Reshaping a nanobody against a glutaredoxin-like protein

The target, a glutaredoxin-like protein from Actinomycetota: MAANEIEFYWRPGCPFCAMLRDDVERSGLPFTDVNIWEEPEAAARVRSVADGNETVPTVFVGEHALVNPSIGELTALVRAEAPELLPGN

The starting nanobody: QVQLAETGGGLVQPGGARTLSCAASESLSRGSVMGWYRQAPGKPRELVAEINRGGRTAYGDSLKGRFTISRDNAANTVNLQMNNLAPEDTALYYCNAMDLAYGASTDYWGQGTQVTVSS

The target site comprised P15 and F16 in a helix, along with loop residues R11, G13, C14, W37, N53 through P57, and N68. Numbering ran sequentially along each chain, with no antibody scheme. All structures were computed, and each swap's effect was inferred from how a model scored the interface, not measured.

The starting nanobody, with no reliable placement on the target, served as the current lead. The first variant changed A to K at position 104 and S to G at 105, both in its CDR3 loop, and was computed to be unfavorable. It added charge and flexibility, but had no dependable pose to explain the loss.

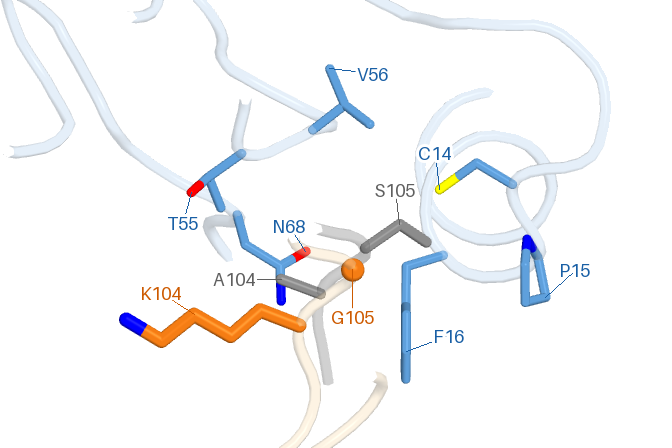
A to K at 104 and S to G at 105 near target C14, F16 and V56, with old side chains gray, new ones orange and target residues blue. The close-ups each come from a single predicted structure, whose polar contacts are dashed; the text counts only contacts that most of the models share.

With G to F at position 103 and S to M at 105, predicted affinity was essentially unchanged. Two larger hydrophobic side chains left the placement uncertain, and the start remained the lead.

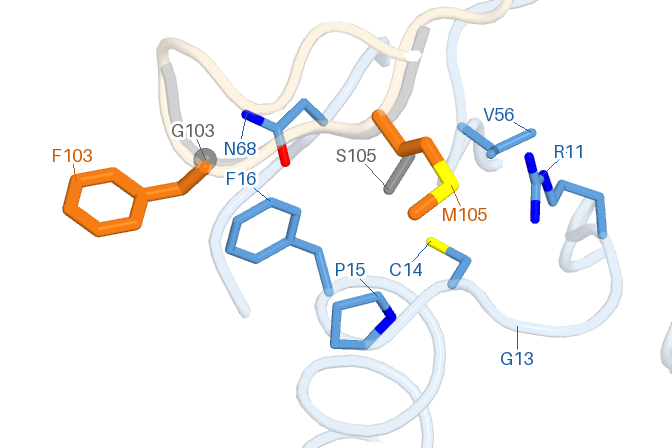
G to F at 103 and S to M at 105, with target R11, C14 and F16.

Next came L to I at position 100 and D to E at 107, and computed binding went down. Both CDR3 swaps were conservative, shifting a branch point and lengthening an acid, and no clear pose emerged.

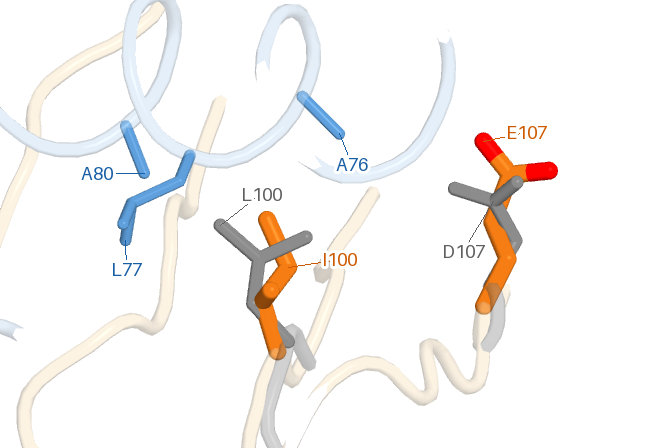
L to I at 100 and D to E at 107 near target A76, L77 and A80, with the old binder overlaid on the new pose.

Pairing L to S at position 100 with D to E at 107 was inferior by the score. The longer acid was common to both losses, but was never tested alone, and neither model offered trustworthy contacts.

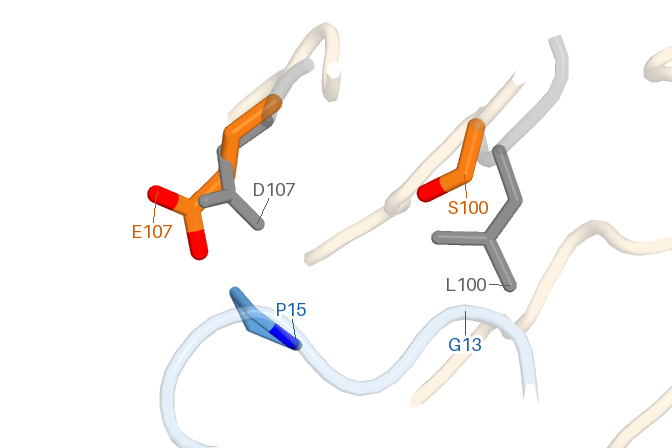
L to S at 100 and D to E at 107 near target G13 and P15, with the old binder overlaid on the new pose.

Predicted affinity decreased with Y to N at position 102 and D to W at 107. The loop lost one aromatic ring and gained another at the expense of a charge, without finding a definite position.

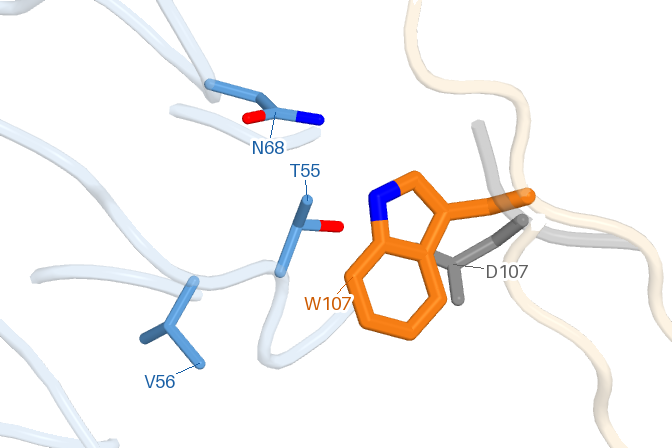
D to W at 107 near target T55, V56 and N68, with the old binder overlaid on the new pose.

L to H at position 100 with G to N at 103 was computed to be unfavorable. This more polar loop still had no settled pose.

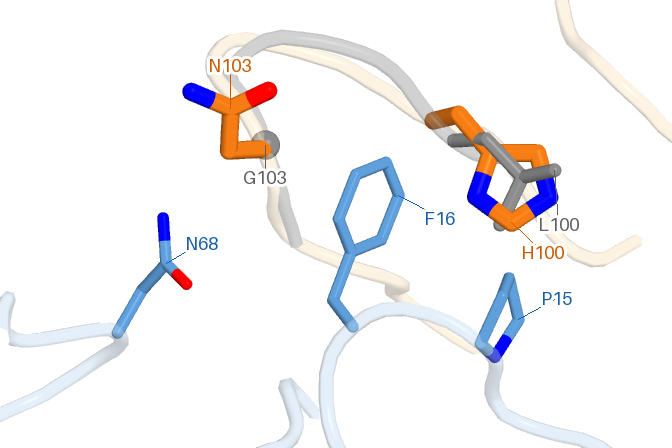
L to H at 100 and G to N at 103, with target P15, F16 and N68.

For L to Q at position 100 and G to T at 103, computed binding went down. Three variants with a polar residue at 100 had now lost, hinting at a hydrophobic preference, though each carried a second swap and lacked a reliable pose.

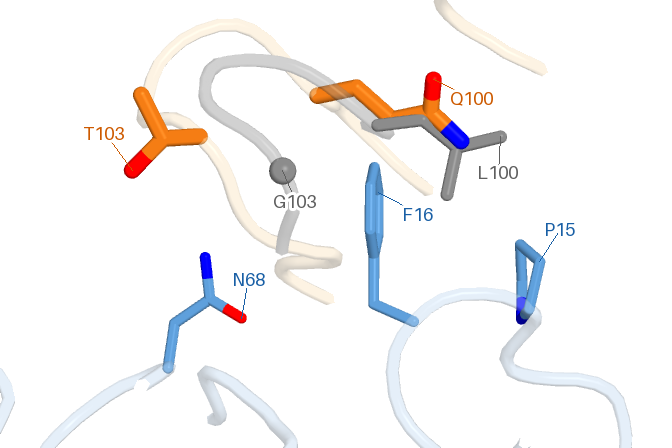
L to Q at 100 and G to T at 103, with target P15, F16 and N68.

The combination of M to I at position 98 and S to M at 105 was superior by the score, and became the current lead. A credible pose appeared. Binder M105 lay against target R11, G13 and C14 and made a backbone-to-backbone hydrogen bond with V56, while binder I98 only grazed R11. Methionine's flexible, nonpolar chain plausibly suited the shallow surface around a glycine and a cysteine. Yet it had brought no gain alongside F103, so either I98 mattered too or that phenylalanine had cancelled a benefit.

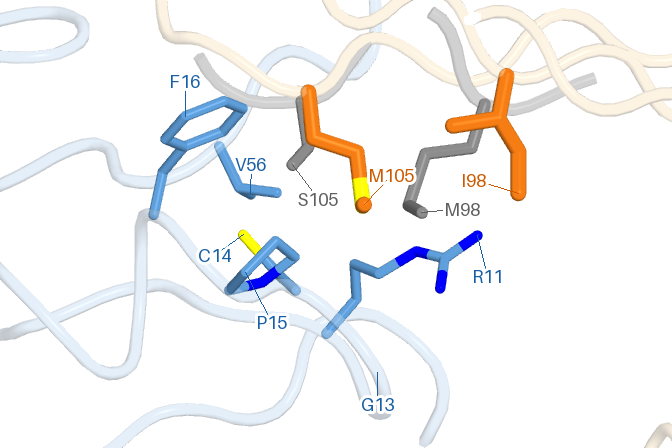
M to I at 98 and S to M at 105, with target R11, G13, C14 and V56.

On that background, D to L at position 99 and L to I at 100 increased predicted affinity, and both were kept. Position 99 had no lasting target contact before or after. At 100, leucine had only brushed target F16, whereas isoleucine packed against it, a natural partner for an aromatic ring. The backbone hydrogen bond to target N68 also moved from binder G103 to Y102. The closer packing may have helped, but the swaps were not separated, and I100 had earlier been part of a losing pair.

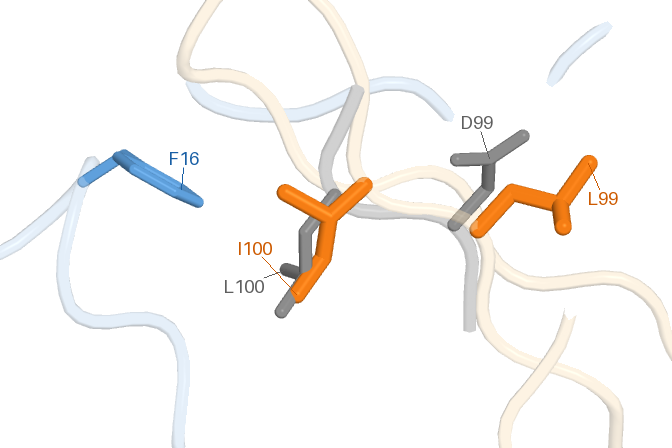
D to L at 99 and L to I at 100, with target F16.

With G to Y at position 103 and D to L at 107, computed binding went down sharply, and the pose became unreliable. In the lead, binder G103 sat lightly against target F16 and N68, while binder D107 formed a salt bridge with R11 and a backbone hydrogen bond with E54. Leucine could not pair with arginine's charge, and tyrosine may have crowded the loop.

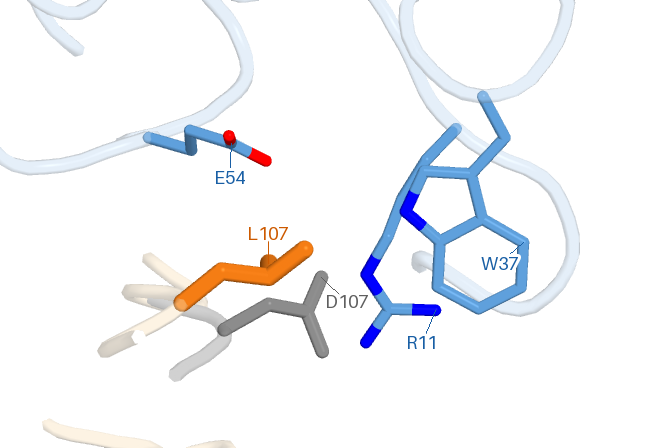
D to L at 107, with target R11, W37 and E54.

A to S at position 58, in CDR2, together with Y to R at 102 was computed to be favorable, giving a new lead. Neither residue at 58 held a contact with the target. Arginine at 102 kept tyrosine's hydrogen bond to target N68, which used the backbone and needed no particular side chain. These contacts did not explain the gain.

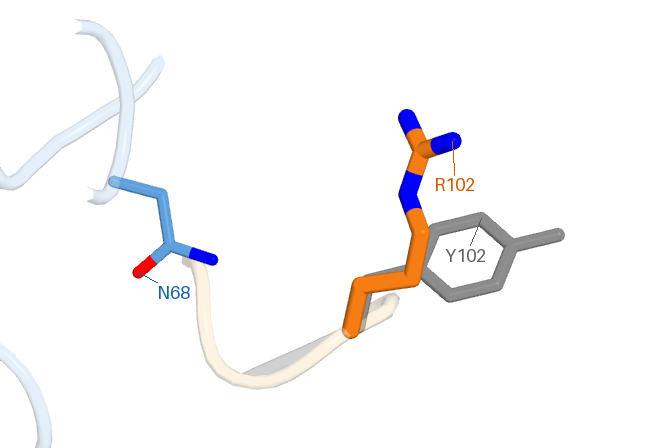
Y to R at 102, with target N68.

The variant with I to L at position 98 and R to K at 102 was inferior by the score. Leucine skimmed target R11 as isoleucine had, and lysine preserved the backbone bond to N68. Binder M105 even gained packing against target P15 and F16. Added contacts thus did not guarantee a better prediction, and the cause of the loss was unclear.

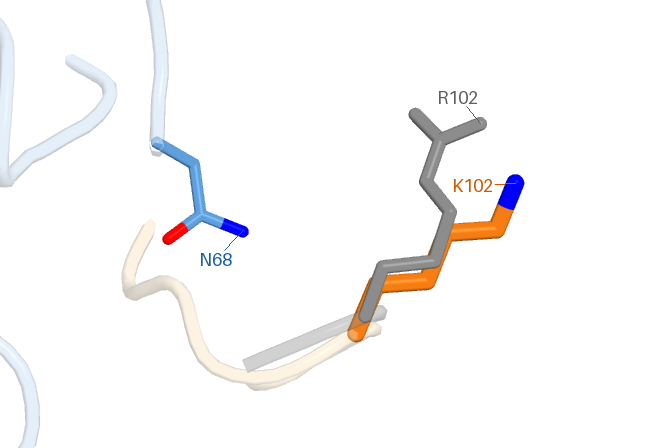
R to K at 102, with target N68.

Predicted affinity increased with G to F at position 31, in CDR1, and G to D at 54, in CDR2, and this became the current lead. Neither position engaged the target steadily, before or after. Replacing flexible glycines might have steadied the binder's loops, but the contacts gave no evidence for that.

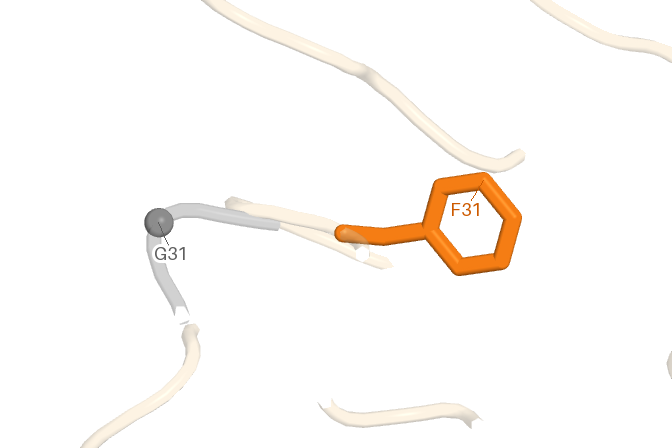
G to F at 31, with the old binder overlaid on the new pose and no target residue near enough to draw.

Changing I to D at position 98 and M to Y at 105 was computed to be strongly unfavorable. Binder I98 had been just touching target R11, and M105 had rested on R11 and C14 with its backbone bonded to V56. No dependable pose survived. An acid near R11 might have seemed attractive, but it removed a nonpolar side chain, and the rigid tyrosine may have fitted poorly.

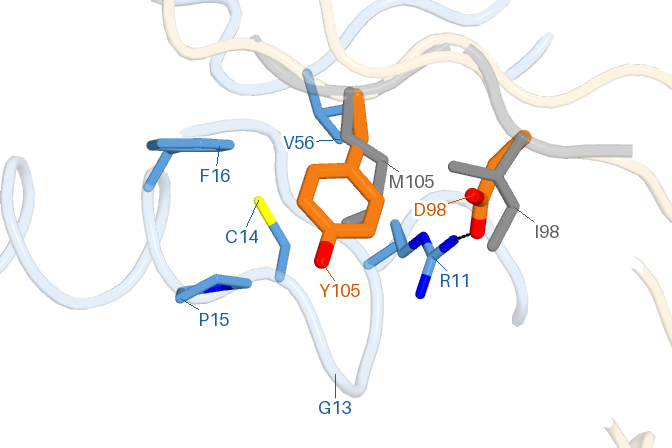
I to D at 98 and M to Y at 105, with target R11, C14 and V56.

G to P at position 103 with M to D at 105 lowered predicted affinity steeply. The placement dissolved, along with glycine's light contacts to target F16, P57 and N68 and methionine's packing. Proline restricts the backbone, and aspartate is costly to bury, so either could have been responsible.

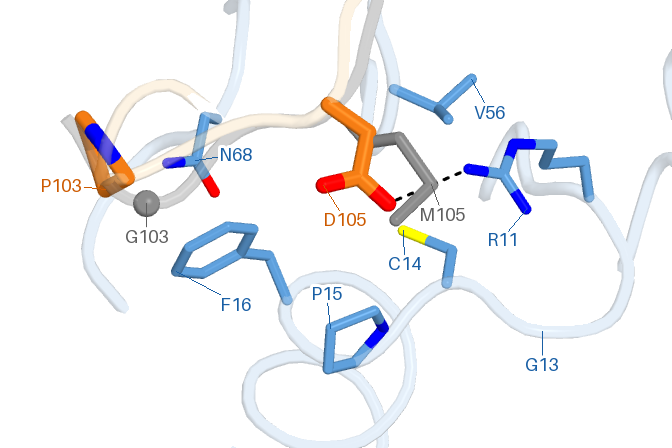
G to P at 103 and M to D at 105, with target R11, C14, F16 and N68.

I to F at position 98 and M to S at 105 proved far inferior by the score. Restoring the original serine removed most of the side chain that had covered target R11 and C14, while phenylalanine added bulk at 98. The model no longer placed the binder with confidence.

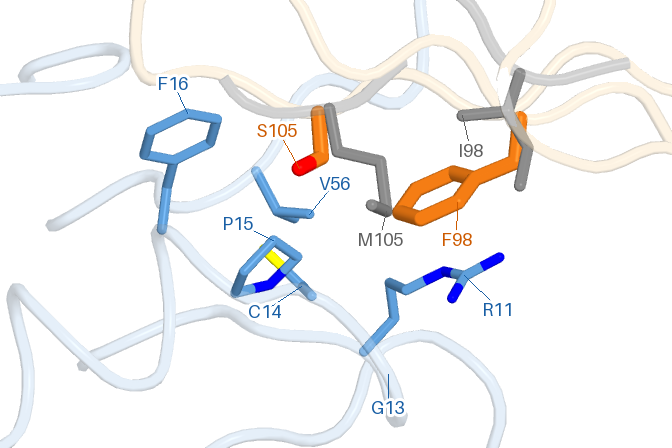
I to F at 98 and M to S at 105, with target R11, C14 and V56.

Computed binding fell a long way with I to W at position 98 and M to Y at 105. Two large rings replaced the aliphatic side chains beside target R11, and the pose was lost, possibly through crowding.

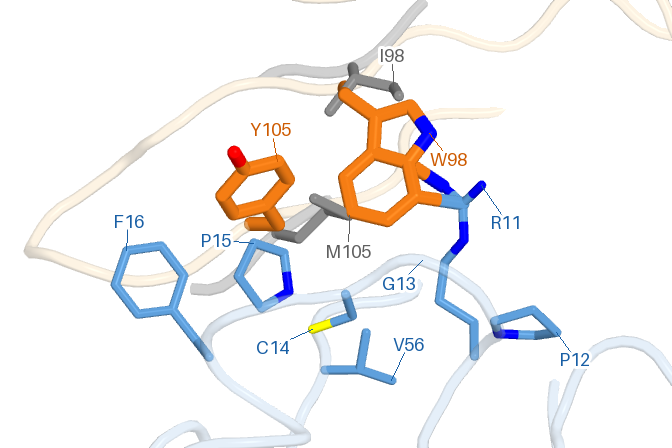
I to W at 98 and M to Y at 105, with target R11, G13 and C14.

For I to F at position 98 and D to S at 107, predicted affinity decreased greatly. Even with M105 retained, there was no secure pose. Serine could not replace the salt bridge to target R11, although F98, present in another large loss, could have shared the blame.

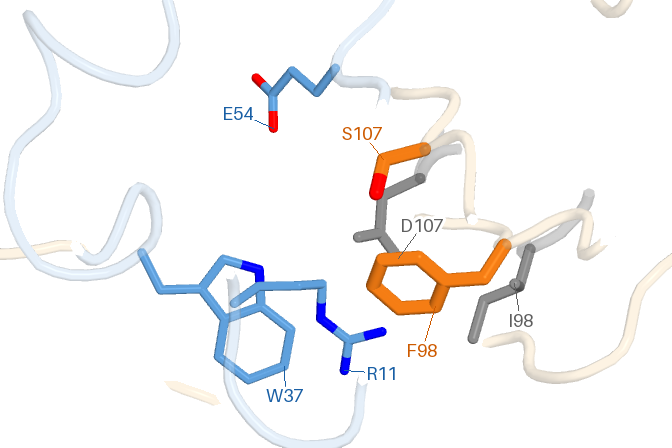
I to F at 98 and D to S at 107, with target R11, W37 and E54.

The best design overall carried F31, D54, S58, I98, L99, I100, R102 and M105. It was far superior to the start by the score, with a moderately confident predicted interface.

Its sequence: QVQLAETGGGLVQPGGARTLSCAASESLSRFSVMGWYRQAPGKPRELVAEINRDGRTSYGDSLKGRFTISRDNAANTVNLQMNNLAPEDTALYYCNAILIARGAMTDYWGQGTQVTVSS

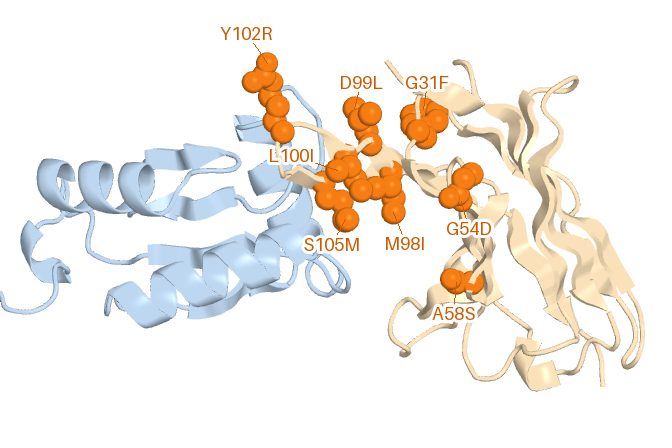
The whole final complex, with the target pale blue, the binder pale orange and side chains that differ from the start as orange spheres.

Taken together, the predictions favored a CDR3 that combined nonpolar packing with backbone hydrogen bonds. They favored flexible methionine at 105, over target R11 and C14 and bonded to V56; aspartate at 107, paired with R11 and backbone-bonded to E54; and a branched hydrophobe at 100, against F16. Binder R102 and A104 met target N68, while binder T106 packed on N53 and hydrogen-bonded to T55. The binder's framework residues Y37, R45 and W109 packed against target W37, though they were never varied.

The predictions also favored keeping isoleucine at 98 and glycine at 103. The changes to avoid were aromatic or acidic residues at 98, tyrosine or small polar residues at 105, tyrosine or proline at 103, and loss of the acid at 107. Since every swap came with a partner, these were preferences inferred from pairs.